A tryptophan on a helix, with serine-rich loops nearby, is the landmark of this site on a bacterial HEPN AbiU2-like domain-containing protein. The binder is a 112-residue nanobody. All structures and binding changes here are computed predictions, not experimental observations.

Target sequence: MNLSQAEEYFKKYHEKLIWETQNTRAHLELWERLERYKSSHLKELNQAPHFFTFTIKAHLDDALLTLSRIVDRRLRHDPLSIWKFLNFVEQNYDMFSTEAFCQRMMQKPNYDEHWTKSHEPITIKEINEDRQRLTSLENVISNIEKWRDKVIAHIDLKVVTRNKVISKEYPLKLQQLQEVIDTLFRILNRYSSAFESTSYTEQFVGEDDIQYVIGAISFKIQERRKQLEILKKQARDGGV

Starting nanobody: EVQLVESGGGLVQAGGSLRLSCVASGIIIYFNLMAWYRQPPGNERDWVATIKLRKTALADSVKGRFTVSRDNAKNTLYLQMNSLEPEDTATYYCWDYSRDIWGQGTLVTVSS

Residues are numbered sequentially along each chain, not by an antibody scheme. Every edit is in the binder, and each step is compared with the running best, initially the starting nanobody.

Is Y97R + S98G expected to increase the affinity of the binder for the target?

Result: No; a large decrease is expected. In CDR3, Y97 lies against target M105, W115 and S197, while S98 hydrogen-bonds to the backbone of target S199. The variant has no reliable pose. Trading an aromatic ring for a charge and loosening the loop with glycine could both contribute.

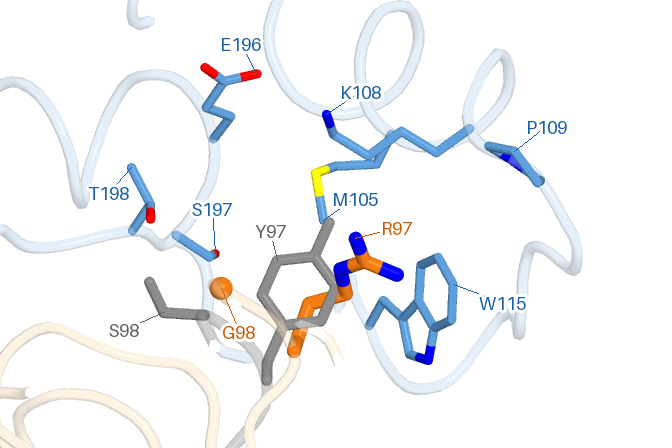
Y97R + S98G near target M105, W115 and S197, with old side chains gray, new ones orange and target residues blue. Each close-up shows one of several predicted models, with close polar atoms joined by dashes; the text follows the consensus of the predictions, so the two can differ.

What does G26A + F31Y do to predicted affinity?

Result: It reduces it sharply. In CDR1, G26 only grazes the target, but F31 rests against target R186, N189 and R190, with its backbone bonded to target S193. The variant cannot be placed with confidence. There may be no room for tyrosine's hydroxyl, though the alanine could also be responsible.

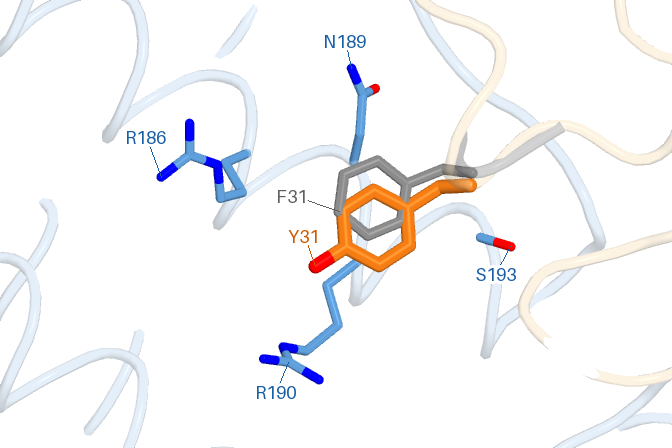
F31Y beside target R186, N189, R190 and S193.

If you tried K52Q + R99G, what outcome for binding would you anticipate?

Result: A predicted decline. K52, in CDR2, hydrogen-bonds to target S197 and the backbone of S193, and glutamine still reaches both residues. In CDR3, glycine gives up R99's bond to the backbone of target S199. That loss is a plausible cause, although it is not tested alone.

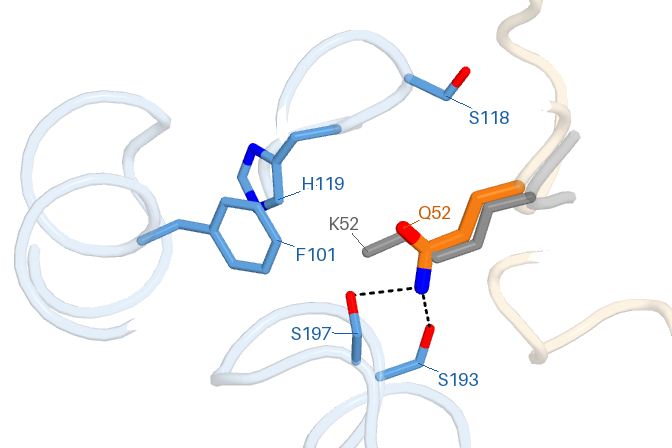
K52Q with target S118, H119, S193 and S197.

How is the computed favourability of binding affected by I28D?

Result: It goes up greatly, and I28D enters the running best. The CDR1 isoleucine leans on target E202, so aspartate puts two negative charges close together, which hardly explains a gain. Elsewhere, binder F31 settles against target S193 and binder S98 bonds to the backbone of target S197. The small polar residue may help the binder seat itself differently.

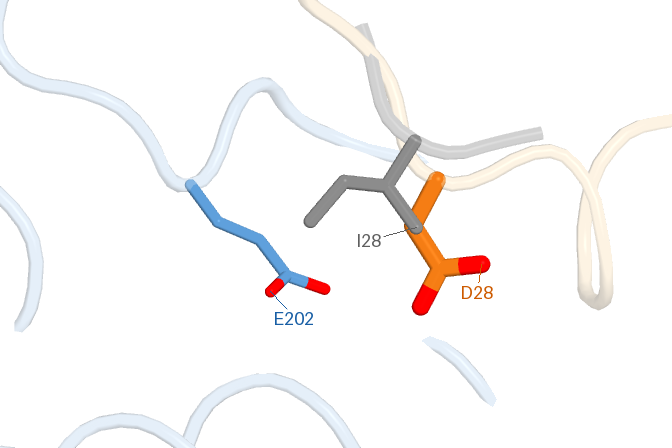
I28D next to target E202.

Is L53M + Y97P likely to improve, impair or maintain binding?

Result: It likely improves it, and both edits carry forward. In CDR2, L53 has no lasting contact, whereas methionine brushes target E120, R190 and S193. Proline keeps only target W115 among tyrosine's partners and may stiffen CDR3. Binder D28 and N32 gain backbone-mediated bonds to target S199, while bonds from the CDR2 backbone to target S118 disappear. Neither edit can take sole credit.

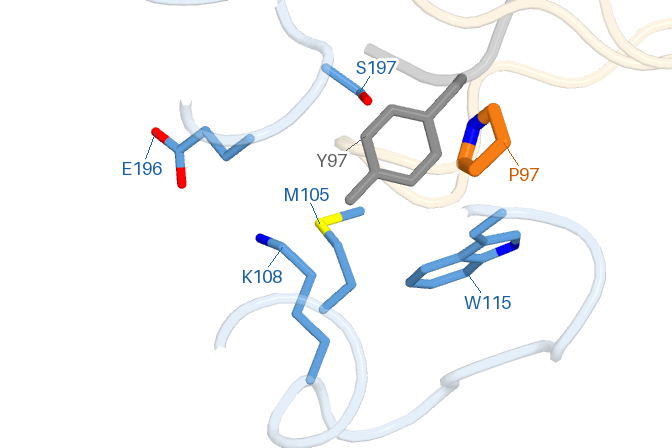
Y97P with target M105, W115 and S197.

Is the G26L + N32S variant predicted to strengthen or weaken binding?

Result: It is predicted to weaken it. Both positions are in CDR1. The L26 backbone gains a hydrogen bond to target T201, and S32 preserves asparagine's bonds to target S199. However, the shorter serine no longer fits closely against target T198 and S199, which suggests that shape matters here alongside hydrogen bonding.

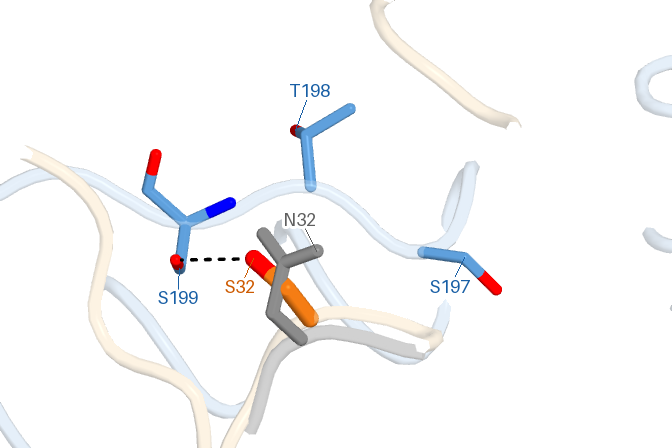
N32S beside target S197, T198 and S199.

Is K52V + M53Y + S98G expected to increase affinity?

Result: No; a steep decrease is expected. Valine loses lysine's hydrogen bonds to target S193 and S197, though the neighbouring tyrosine picks up one to S193. Glycine gives up serine's hold on target T198 and bonds through its backbone to target K108 instead. With CDR2 and CDR3 both disturbed, the cost cannot be assigned to one edit.

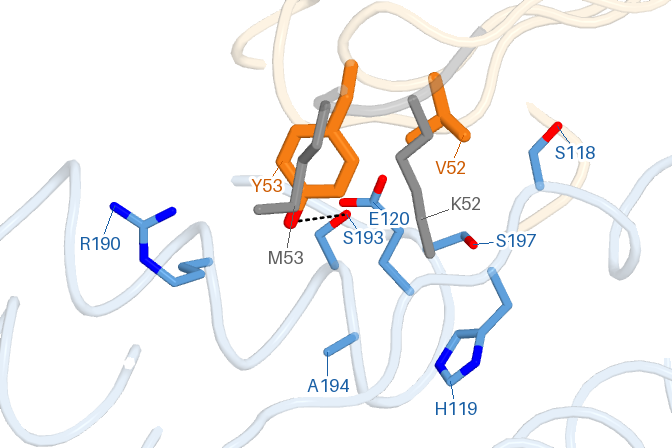
K52V + M53Y near target S118, R190, S193 and S197.

What does K52L alone do to predicted affinity?

Result: It leaves it about the same, and the running best keeps lysine. Leucine stays against target S118 but cannot form the bonds to target S193 and S197. The backbones of binder T50 and K55 regain bonds to target S118, while binder R54 loses its salt bridge to target E126. These shifts may cancel, and lysine's charge appears dispensable.

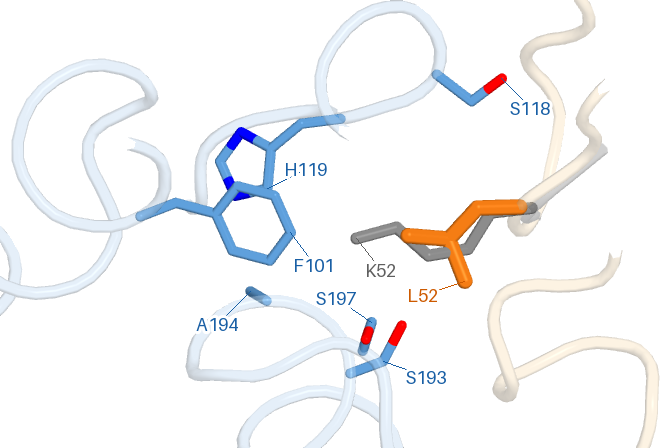
K52L among target S118, H119, S193 and S197.

What outcome for binding would you anticipate from I27T?

Result: A predicted decline. This CDR1 isoleucine only skims target S199 and T201, and threonine adds a hydrogen bond to S199. Yet binder R54 loses contacts with target E120, and binder S98 loses its bond to target T198. A new local bond can evidently come with losses elsewhere.

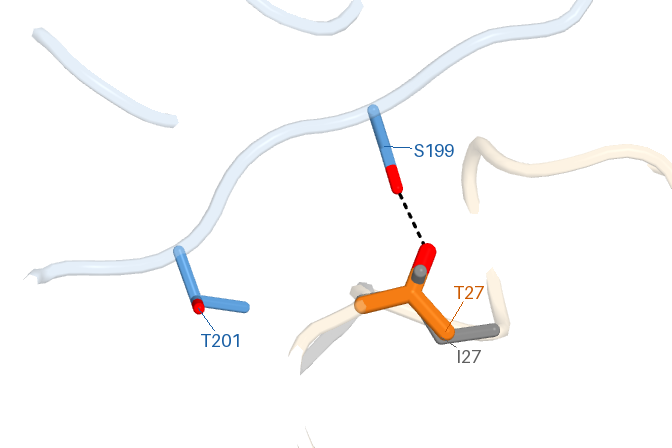
I27T near target S199 and T201.

How is the computed favourability of binding affected by I27F + D28E?

Result: It goes down. Phenylalanine remains on the fringe of the interface. Glutamate keeps the backbone bond to target S199 and extends to target T201 and E202, bonding to the latter's backbone but approaching its like charge. Binder N32, L33 and W47 each lose some close contact, so the larger pair may unsettle the fit.

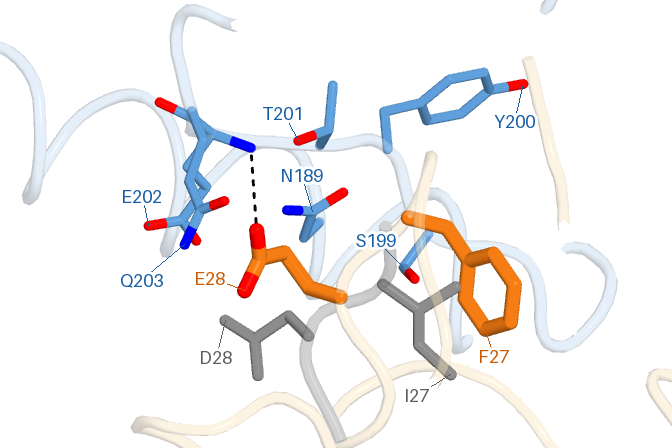
I27F + D28E beside target S199, Y200, T201 and E202.

Is I27V + K55I + W95D likely to improve, impair or maintain binding?

Result: It likely improves it, and all three edits join the running best. V27 stays peripheral. In CDR2, I55 leaves target E120 but remains against target S118, now with a backbone bond to it. In CDR3, D95 gives up tryptophan's contact with target W115, which gains a hydrogen bond from binder framework residue Y37. Binder T50 and K52 add bonds to target S118 and H119, respectively. This rearrangement may explain the gain, but no edit is isolated.

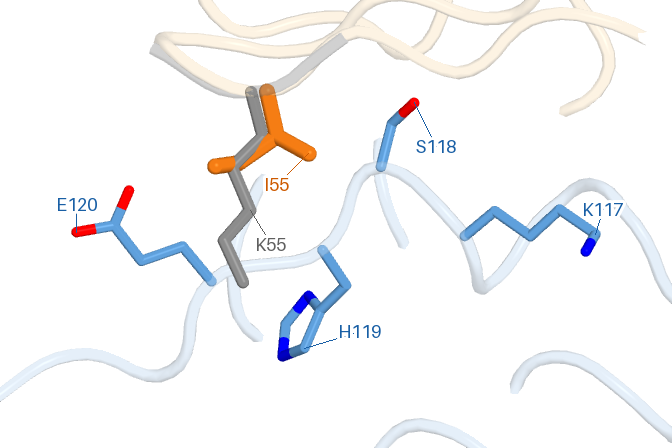
K55I with target K117, S118, H119 and E120.

Is the L33D + S98R variant predicted to strengthen or weaken binding?

Result: It is predicted to weaken it greatly. L33, in CDR1, nestles against target W115 and S197 and shares a backbone hydrogen bond with S197, while S98 holds target T198. The binder moves to another pose, in which neither new residue keeps a stable contact. A charge probably suits leucine's place poorly, and arginine's bulk may add to the trouble.

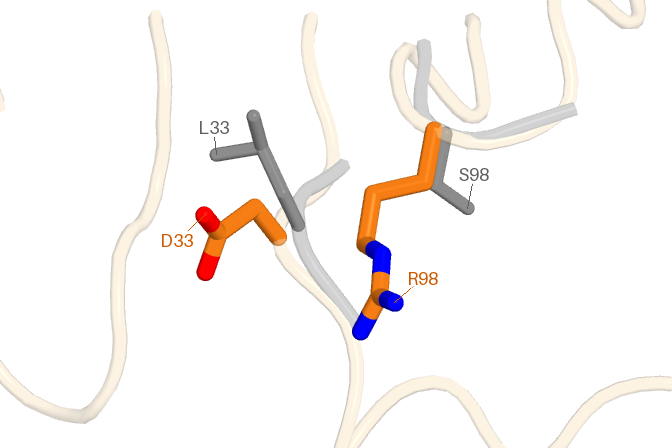
L33D + S98R, with the old binder laid onto the new pose and no target residue close enough to draw.

Is V27I + S98Q expected to increase affinity?

Result: No; a decrease is expected. Isoleucine makes the same faint contacts as valine. Glutamine abandons target T198 for target M105, K108, S197 and the backbone of E196. Binder Y37 and D100 also lose their bonds to target W115 and N110, respectively, so the longer side chain may displace more than it contributes.

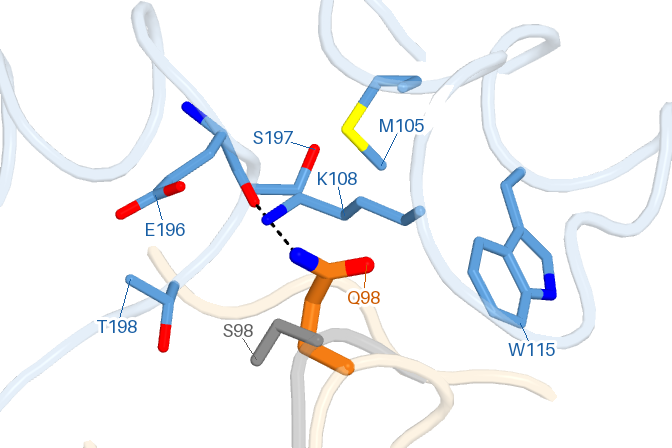
S98Q among target M105, K108, E196, S197 and T198.

What does D28F + P97L do to predicted affinity?

Result: It reduces it severely. D28 bonds through its backbone to target S199, and P97 sits against target W115. No dependable pose emerges for the variant. The edits put a bulky hydrophobic residue back at position 28 and remove proline's constraint on CDR3, and either could matter.

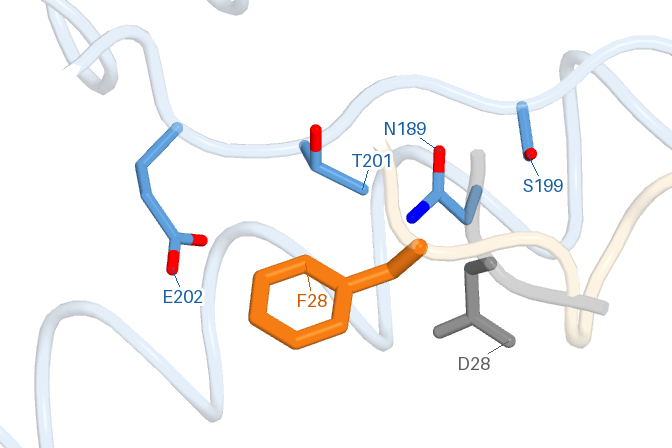
D28F near target S199, T201 and E202, with the variant laid onto the earlier design's pose.

If you tried D28Q + K52N, what outcome for binding would you anticipate?

Result: A large predicted decline. The pose becomes too uncertain to read contacts from. Asparagine may be too short to span target S118, H119, S193 and S197 as lysine does. Since leucine is tolerated at position 52, though, lost hydrogen bonds alone are a weak explanation, and replacing D28 may matter too.

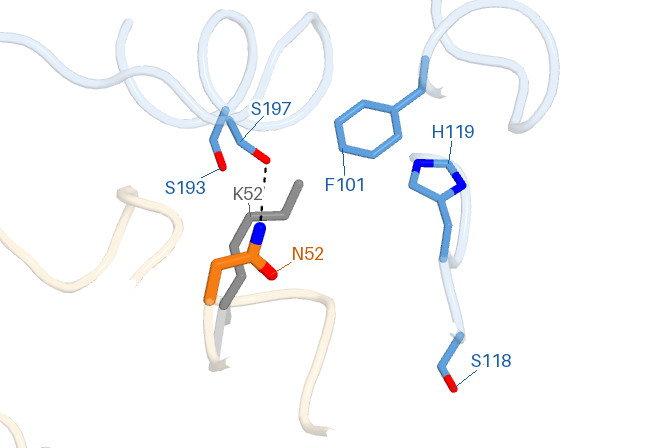
K52N with target S118, H119, S193 and S197.

How is the computed favourability of binding affected by G26R + D28Q + R99S?

Result: It goes far down. G26 lightly touches target T201, D28 bonds to target S199, and R99 bonds to target T198 and the S199 backbone. The variant finds no convincing pose. All three edits face one stretch of target loop, so their combined effect may loosen the grip on it.

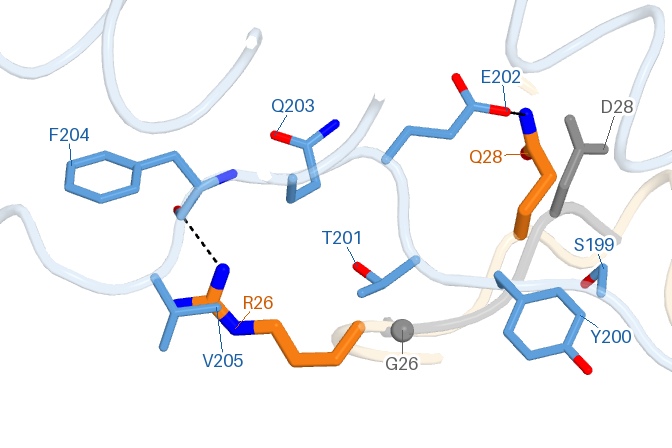
G26R + D28Q along the target segment from S199 to V205.

Is D28E + L33S likely to improve, impair or maintain binding?

Result: It likely impairs it heavily. The binder adopts a different pose, and neither new residue holds on to the target. Serine lacks the greasy surface that leucine offers target W115. Both polar replacements of L33 accompany a changed pose, which suggests an anchoring role, although each comes with another edit.

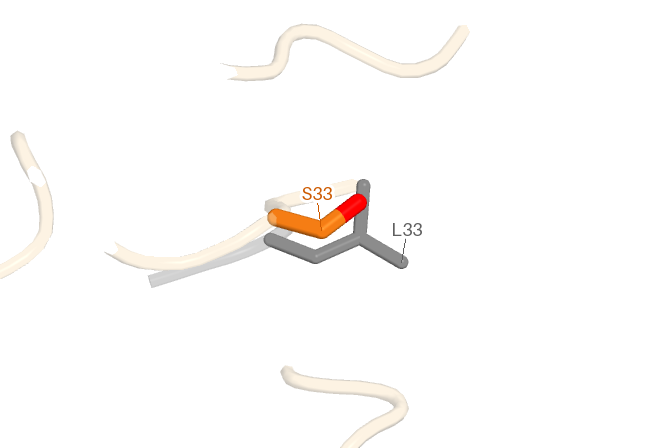
L33S, with the old binder laid onto the new pose and no target residue near enough to draw.

The best design overall combines I27V + I28D + L53M + K55I + W95D + Y97P. It is predicted to bind far better than the starting nanobody, with a confidently modelled interface.

Final nanobody: EVQLVESGGGLVQAGGSLRLSCVASGVDIYFNLMAWYRQPPGNERDWVATIKMRITALADSVKGRFTVSRDNAKNTLYLQMNSLEPEDTATYYCDDPSRDIWGQGTLVTVSS

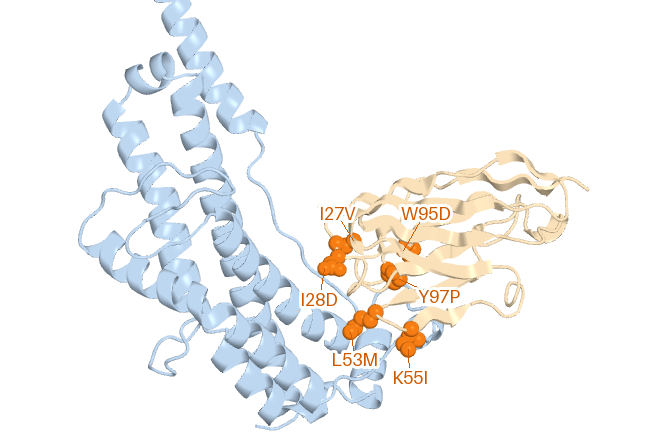
The final complex, with the target pale blue, the binder pale orange and the side chains changed from the start as orange spheres.

What, then, does this target want from a binder?

The predictions favor compact nonpolar side chains against target W115, supplied by binder L33 and P97, with a hydrogen bond from binder Y37. They favor keeping the binder's F31 ring against target R186, N189 and R190. Along the target loop from S197 to S199, they favor polar partners that fit closely: asparagine at binder position 32, serine at 98 and arginine at 99. Aspartate at binder position 28 is the only edit with an isolated predicted gain, although its contacts do not fully explain why.

On the other side of the site, binder T50 and I55 hold target S118, binder W47 and A57 meet target K117, and binder R54 forms salt bridges with target E120 and E126. Binder position 52 accepts either lysine or leucine.

The predictions argue against polar residues at binder position 33, glycine or long side chains at 98, shortening 99, enlarging G26 and replacing D28, though these lessons all come from combined edits. They also favor judging the whole interface, since a new hydrogen bond at its edge can accompany weaker predicted binding.